Nanobody design against UPF0235 protein FI711_00055

The target is UPF0235 protein FI711_00055 from the SAR202 cluster.

Target sequence: MPLKKSESPQLPEAQSKEARCVLKVRVQAKASKNLVEGYVGDTFRLQVTAPPENGKANAAVIALLAAALDINRSRLTIIKGTRSRDKIVGVESLTLEEAGRRLTSATQ

Starting nanobody, numbered sequentially along the chain: QVQLVESGGGLVQAGGSLRLSCTASGRTYNNFTTAWFRQAPGKERDRVSAISWRGINTWYHDSVKGRFTISRDNAKNTVYLQMNSLKPEDTAVYYCAATAFGIDADESEYQYWGQGTQVTVSS

Predicted starting complex, target first:
């Protein structure tokens, strides 16, 4: 009577942590156009037409970064600076190196 | 300071094809989503198709899906709309428009608009 062993759990030991990064962002709200401007030092600068109140500027910042990074908005979260022009934005499933390449190419 | 110029419109018989072009000029950033809109007389303007800056994400209105193909050549700052199997209901002025937001942007978020090119499909 053959006994089937069940200790062969083929869990994907490719369970590495997904690449994640954080971006430093400086935002100008109530600008005349929605634009990504580029890096000054380690901080990515952008402007949005949306006003700062009631989270409108934050939503526009996420939308603009998502477009520049060519990713879904759901992969972006404002971690710090919700009420500040200087924000830290978390990015899921993208390395800092790749995010930097995309943001740089988006401002060329 | 971005200017968009459409070309390629004209008169074509039903079942025929046209290729529209939208060329950006002036000083531009290369991160624009581009969309084609159309407006027939007496109707509201509708979005027909859109393409992300890198060309990876595209969107088509259900009425044109399978017949129209959007593409882009960033070296030429040009977005194309290949329109096959044209129907009289495709008759409209076609506008290209651009936004710094993504493909899910609302029409009101498009910052730059071309002047339009007429497409007329005869039966």
């Amino acid at each position: 009577m053959p006994l089937k062993k069940s200790e062969s759990p083929q869990l994907p030991e490719a369970q590495s942590k997904e690449a994640r990064c954080v971006l430093k962002v400086r935002v100008q709200a109530k600008a005349s156009k929605n634009l990504v401007e580029g890096y000054v030092g380690d901080t990515f600068r952008l402007q949005v037409t949306a006003p700062p109140e009631n989270g409108k500027a934050n939503a526009a910042v996420i939308a603009l970064l998502a477009a520049a990074l060519d990713i879904n908005r759901s992969r972006l979260t404002i971690i710090k600076g919700t009420r500040s022009r200087d924000k830290i934005v978390g990015v899921e499933s993208l390395t800092l190196e790749e995010a930097g390449r995309r943001l740089t190419s988006a401002t060329q | 300071q971005v200017q968009l110029v459409e070309s390629g419109g004209g008169l074509v018989q039903a079942g025929g094809s046209l290729r529209l072009s939208c060329t950006a000029s002036g000083r531009t950033y290369n991160n624009f989503t581009t969309a084609w809109f159309r407006q027939a007389p007496g109707k509201e303007r509708d979005r027909v198709s859109a393409i992300s800056w890198r060309g990876i994400n595209t969107w088509y209105h259900d009425s044109v899906k399978g017949r129209f193909t959007i593409s882009r050549d960033n070296a030429k700052n040009t977005v194309y709309l290949q329109m096959n199997s044209l129907k009289p209901e495709d008759t409209a002025v076609y506008y290209c428009a651009a936004t710094a937001f993504g493909i899910d942007a609302d029409e009101s978020e498009y910052q730059y608009w071309g002047q339009g090119t007429q497409v007329t499909v005869s039966s």

Every structure and effect described here comes from computational prediction rather than measurement.

The first variant is N30F+R54F+D104N. Binder Asn30 in CDR1 grazes target Gln108, and Asp104 in CDR3 forms a salt bridge with target Arg73. Arg54 in CDR2 lies against target Asp70 and Arg102 and hydrogen-bonds to Ser105 and the backbone of Ala68 and Arg102. The combination is predicted to impair binding severely, and no reliable pose emerges. Losing polar anchors in two loops at once is a plausible cause.

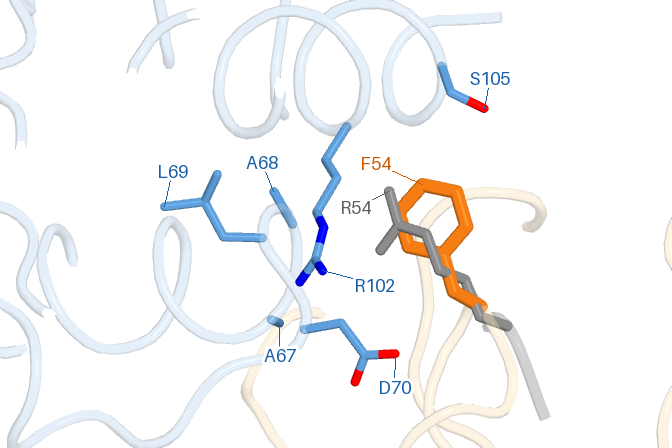
R54F near target Ala68, Asp70, Arg102 and Ser105, with the old side chain gray, the new one orange and target residues blue. The close-ups each come from a single predicted structure, whose polar contacts are dashed; the discussion ignores those that don't recur across predictions.

In N31Y+F101S+Y112I, binder Asn31 starts against target Ala106, Phe101 rests on target Asn34 and helical Ala60, Ala63 and Leu64, and Tyr112 brushes target Lys33. The calculation disfavors this variant. Tyr31 packs broadly, including on target Val36 and Leu64, but Ser101 makes only glancing contacts and Ile112 no steady ones. The pose shifts, costing binder Arg54 its hydrogen bonds. Serine probably cannot replace an aromatic ring on this nonpolar patch.

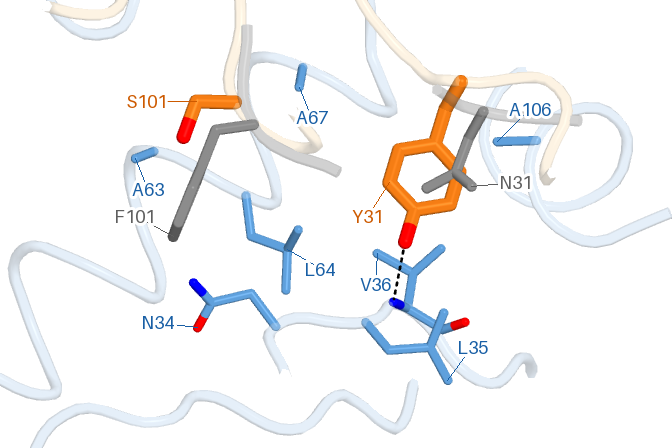
N31Y and F101S with target Asn34, Val36, Ala63, Leu64 and Ala106.

Y29F removes the hydroxyl from a CDR1 tyrosine that just reaches target Gln108. It is predicted to improve binding and becomes the incumbent, the best design so far. Phe29 has no steady target contact, but binder Trp53 gains packing on target Ala67 and Ala68, while binder Arg27 approaches the like-charged target Lys33. The benefit is probably indirect, through how the loops settle.

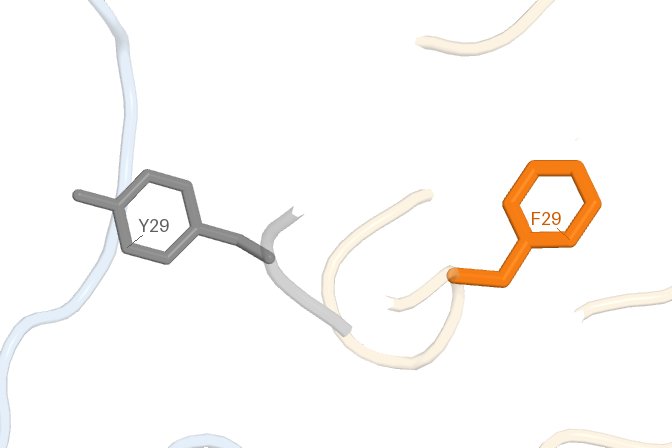
Y29F, with no target residue near enough to be drawn.

Next comes N30Y+R54D+W59L+D104F. Binder Asn30 skims target Gln108, and Trp59 has no steady partner. In the incumbent, Arg54 and Asp104 form salt bridges with target Asp70 and Arg73, respectively. The variant is predicted to destabilize the complex greatly and has no dependable pose. Both bridges are removed, and Asp54 would likely repel target Asp70.

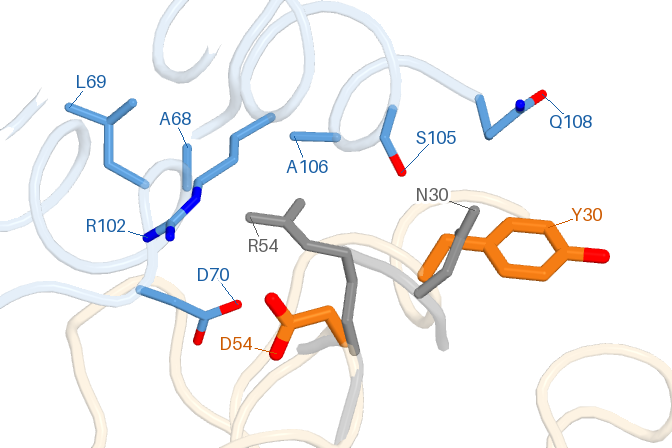
R54D and N30Y beside target Asp70, Arg102, Ser105 and Gln108.

W53F+R54W+W59R+E109Y replaces binder Trp53, which covers target Val36, Leu64, Ala67, Ala68 and Ala106, along with Arg54, the free Trp59, and Glu109, a second CDR3 salt-bridge partner of target Arg73. The calculation strongly disfavors it and cannot place the nanobody with confidence. A smaller ring at 53 and the loss of two charge pairs could all contribute.

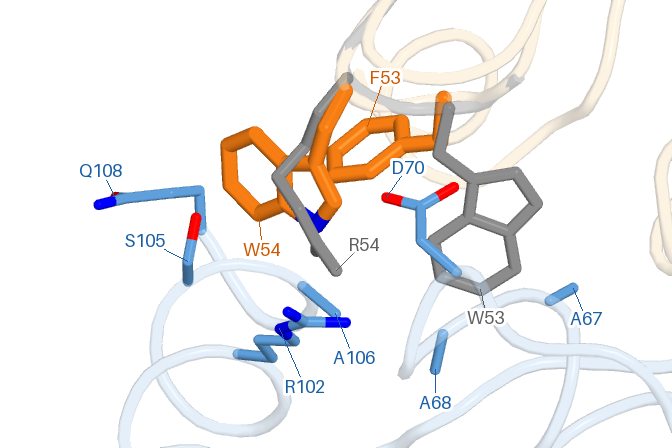
R54W and W53F among target Ala67, Ala68, Asp70, Arg102 and Ala106.

S52H+R54F+F101Y alters binder Ser52 and Arg54, both bonded to target Asp70, and adds a hydroxyl to Phe101 on the helical patch. This set is predicted to impair binding heavily, leaving the pose uncertain. Bulky rings may suit the target carboxylate poorly, and the effect of Tyr101 cannot be separated from theirs.

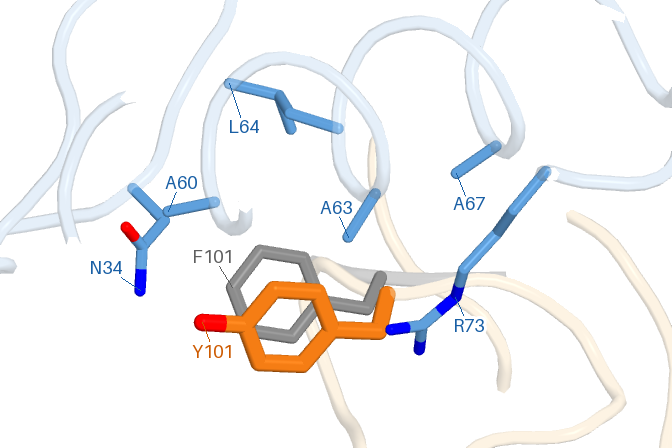
F101Y against target Asn34, Ala60, Ala63 and Leu64.

R54I+F101S+D104E changes the binder's contacts with target Asp70, the patch around Leu64, and Arg73, in that order. The result is strongly disfavored by the calculation, with no credible pose. Glu104 retains the charge, but isoleucine cannot pair with a carboxylate and serine offers little nonpolar surface, so two contact sites probably weaken together.

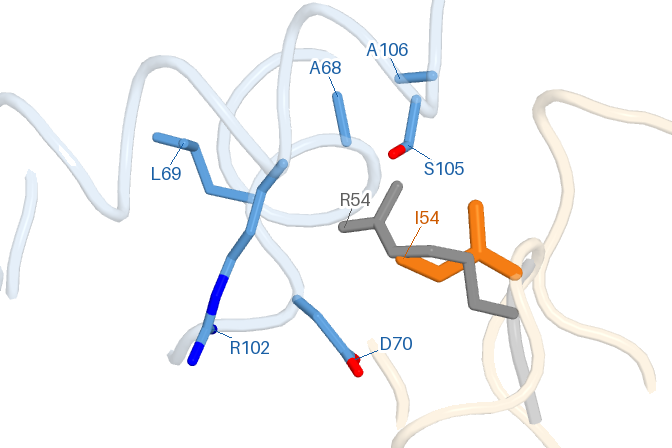
R54I near target Ala68, Asp70 and Arg102.

N31I+R54S+I56R+W59Q swaps out binder Arg54 with its salt bridge and backbone hydrogen bonds. Asn31 and Ile56 only brush target Ala106 and Asp70, respectively, and Trp59 has no steady contact. The variant is predicted to stabilize the complex and becomes the incumbent. Ser54 hydrogen-bonds to target Asp70, while Arg56 takes over the salt bridge despite lying near target Arg102. Binder Trp53 gains a hydrogen bond to the backbone of target Ala67; Ile31 touches lightly and Gln59 stays free. Unlike the earlier Arg54 replacements, this set supplies Asp70 with both a small donor and another cation, which may explain the difference.

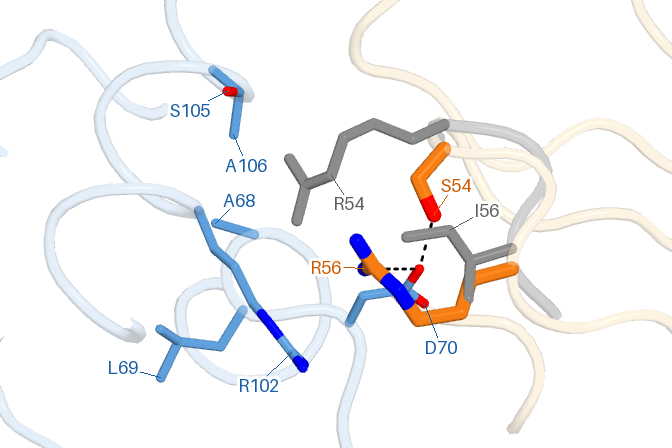
R54S and I56R around target Asp70 and Arg102.

G102V adds a branched side chain in CDR3, where glycine skims target Ala63 and Ala67. It is predicted to impair binding. Val102 packs on target Ala63, Ala66 and Ala67, but the pose shifts: binder Glu109 loses its salt bridge to target Arg73, and binder Asn57 its bond to the Asp70 backbone. The added bulk seems to buy local packing at the expense of polar contacts.

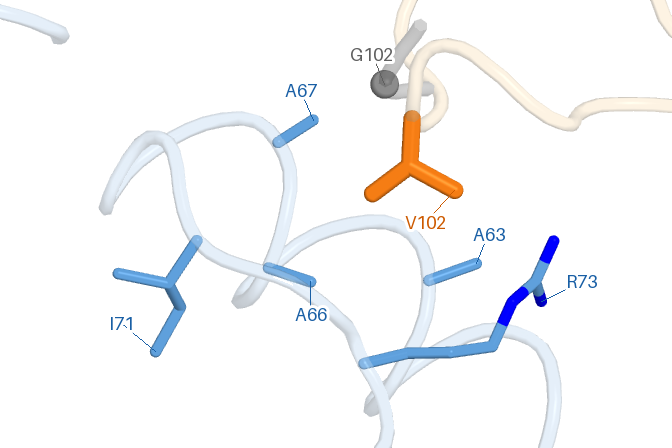
G102V facing target Ala63, Ala66 and Ala67.

S52E+S54Q+N57H replaces three CDR2 residues that all hydrogen-bond to target Asp70. A large destabilization of the complex is predicted, and the pose is unresolved. The larger side chains probably fit this tight cluster badly, and Glu52 brings one negative charge toward another.

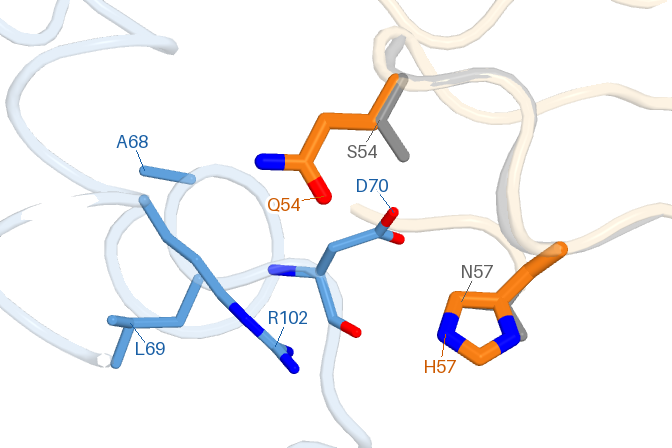
S54Q and N57H near target Asp70 and Arg102.

In N57L+F101I+G102N, binder Asn57 starts out bonded to both the side chain and backbone of target Asp70, Phe101 packs on target Asn34, Ala63 and Leu64, and Gly102 skims the same helix. The calculation heavily disfavors the variant, finding no reliable pose. Leucine's side chain cannot hydrogen-bond, and the CDR3 mutations may also spoil the fit against the helix.

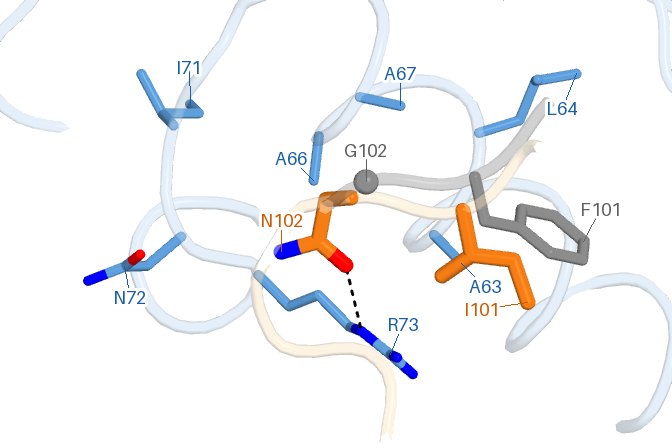
F101I and G102N by target Ala63, Leu64, Ala67 and Arg73.

R27Q+S52N+A105I changes binder Arg27 near target Lys33, Ser52 on target Asp70, and Ala105 at the edge of target Arg73. It is predicted to impair binding sharply. Gln27 leaves the target and Ile105 still only grazes it. Asn52 keeps the hydrogen bond, but the pose moves and binder Asn57 loses its bonds to Asp70. The larger residue at 52 may disturb its neighbor, though no single mutation is isolated.

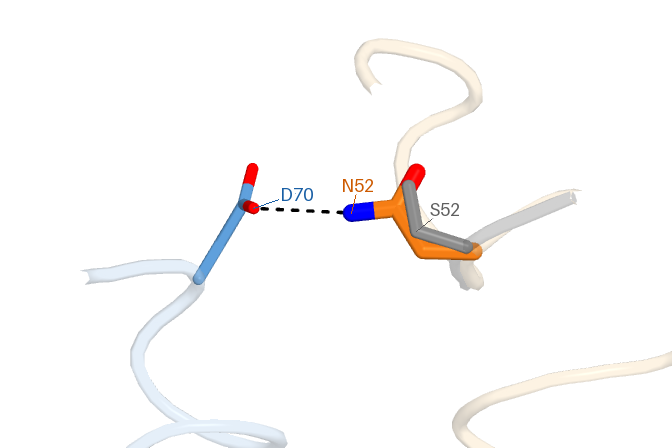
S52N with target Asp70.

S52R+S54E+R56N+G102Y replaces two binder serines and an arginine gathered on target Asp70, plus the glycine beside target Ala63 and Ala67. This variant is predicted to destabilize the complex severely, and no trustworthy pose results. Arg52 offers a positive charge, but crowding and an acidic Glu54 may outweigh it.

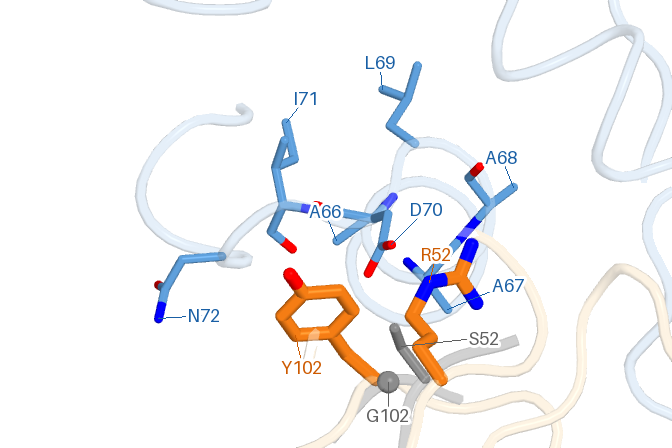
G102Y and S52R near target Ala66, Ala67 and Asp70.

T28G+N30G+Q111E involves peripheral binder residues: Thr28 has no steady contact, while Asn30 and Gln111 brush target Gln108 and Asn34, respectively. The calculation favors it, making it the incumbent. Neither glycine holds a target contact, and Glu111 still only brushes Asn34, so the contacts do not explain the gain.

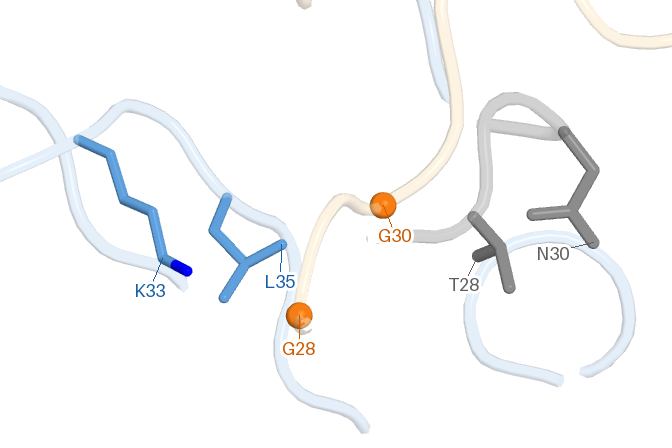
N30G and T28G with target Lys33 and Leu35.

S52A+S54D+N57R+D104S replaces three hydrogen-bond partners of target Asp70, along with binder Asp104, which holds target Arg73 by its side chain and backbone. The set is predicted to impair binding greatly, with no confident placement. Disrupting both polar sites together is the likely cause.

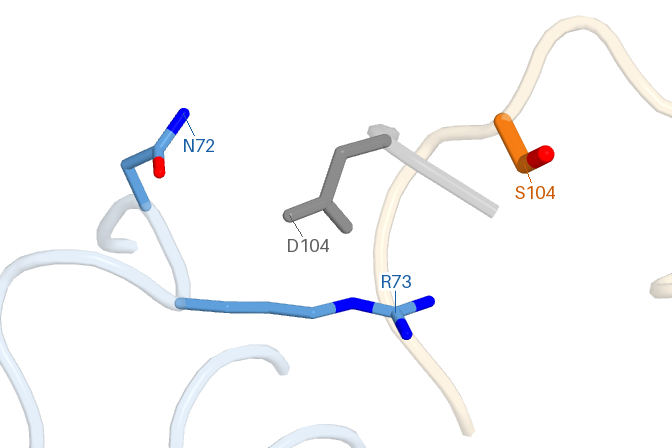
D104S beside target Asn72 and Arg73.

N57S shortens the CDR2 residue that bonds to the side chain and backbone of target Asp70. The calculation disfavors the mutation. Ser57 keeps the side-chain bond but loses the backbone one, suggesting that asparagine's longer, two-sided amide is needed to make both.

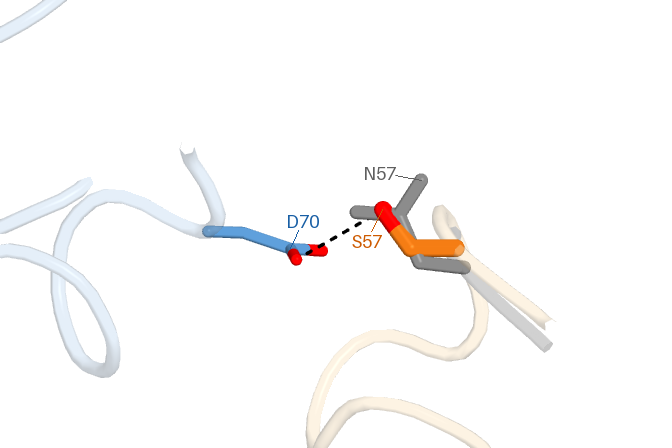
N57S with target Asp70.

R56K retains the positive charge of binder Arg56, which lies against target Asp70 and forms a salt bridge with it. The mutation is predicted to destabilize the complex. Lys56 scarcely reaches Asp70 and makes no bridge. Arginine's reach and flat guanidinium group apparently matter in addition to its charge.

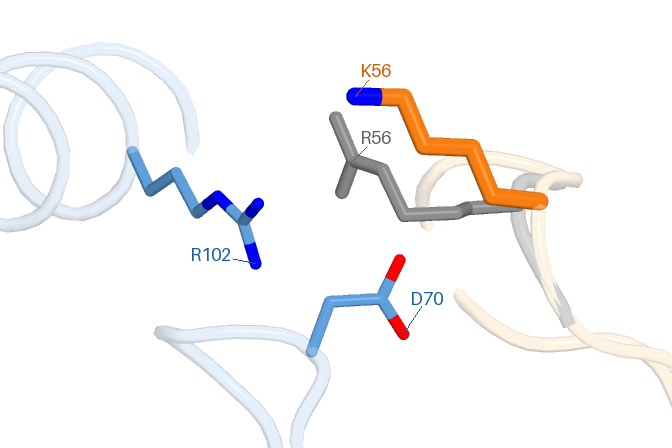
R56K near target Asp70 and Arg102.

The best design overall carries Y29F, N31I+R54S+I56R+W59Q and T28G+N30G+Q111E. It has a confidently modelled interface and is predicted to bind far better than the starting nanobody.

Final sequence: QVQLVESGGGLVQAGGSLRLSCTASGRGFGIFTTAWFRQAPGKERDRVSAISWSGRNTQYHDSVKGRFTISRDNAKNTVYLQMNSLKPEDTAVYYCAATAFGIDADESEYEYWGQGTQVTVSS

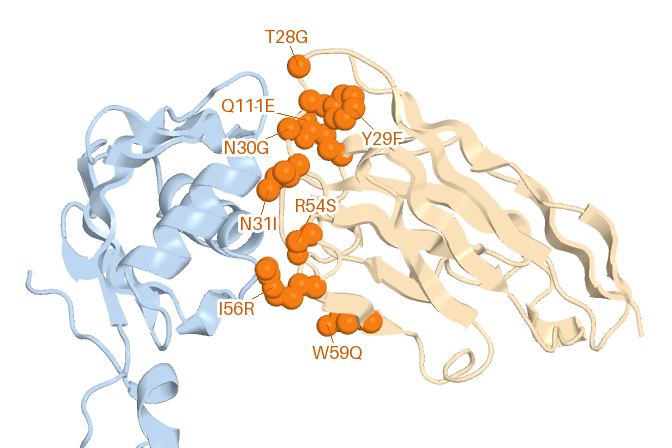
The final complex, with the target pale blue, the binder pale orange and side chains that differ from the start as orange spheres.

The predictions favor a binder that surrounds target Asp70 with CDR2 hydrogen-bond donors: small serines at 52 and 54, asparagine at 57 and arginine at 56. The last two are supported by single mutations, the serines only by combined ones. On the CDR3 side, the favored designs keep acidic Asp104 and Glu109 paired with target Arg73.

The favored packing comes from binder Phe101 on target Asn34, Ala60, Ala63 and Leu64, with binder Ala100 also on Asn34. Binder Trp53 rests on target Ser105 and Ala106 and bonds to the backbone of Ala67 and Ala68, while binder Ile31 packs on Ala68 and Ala106. The calculations argue against added bulk at binder Gly102, acidic or oversized replacements for the serines around target Asp70, and removing a salt bridge without supplying another.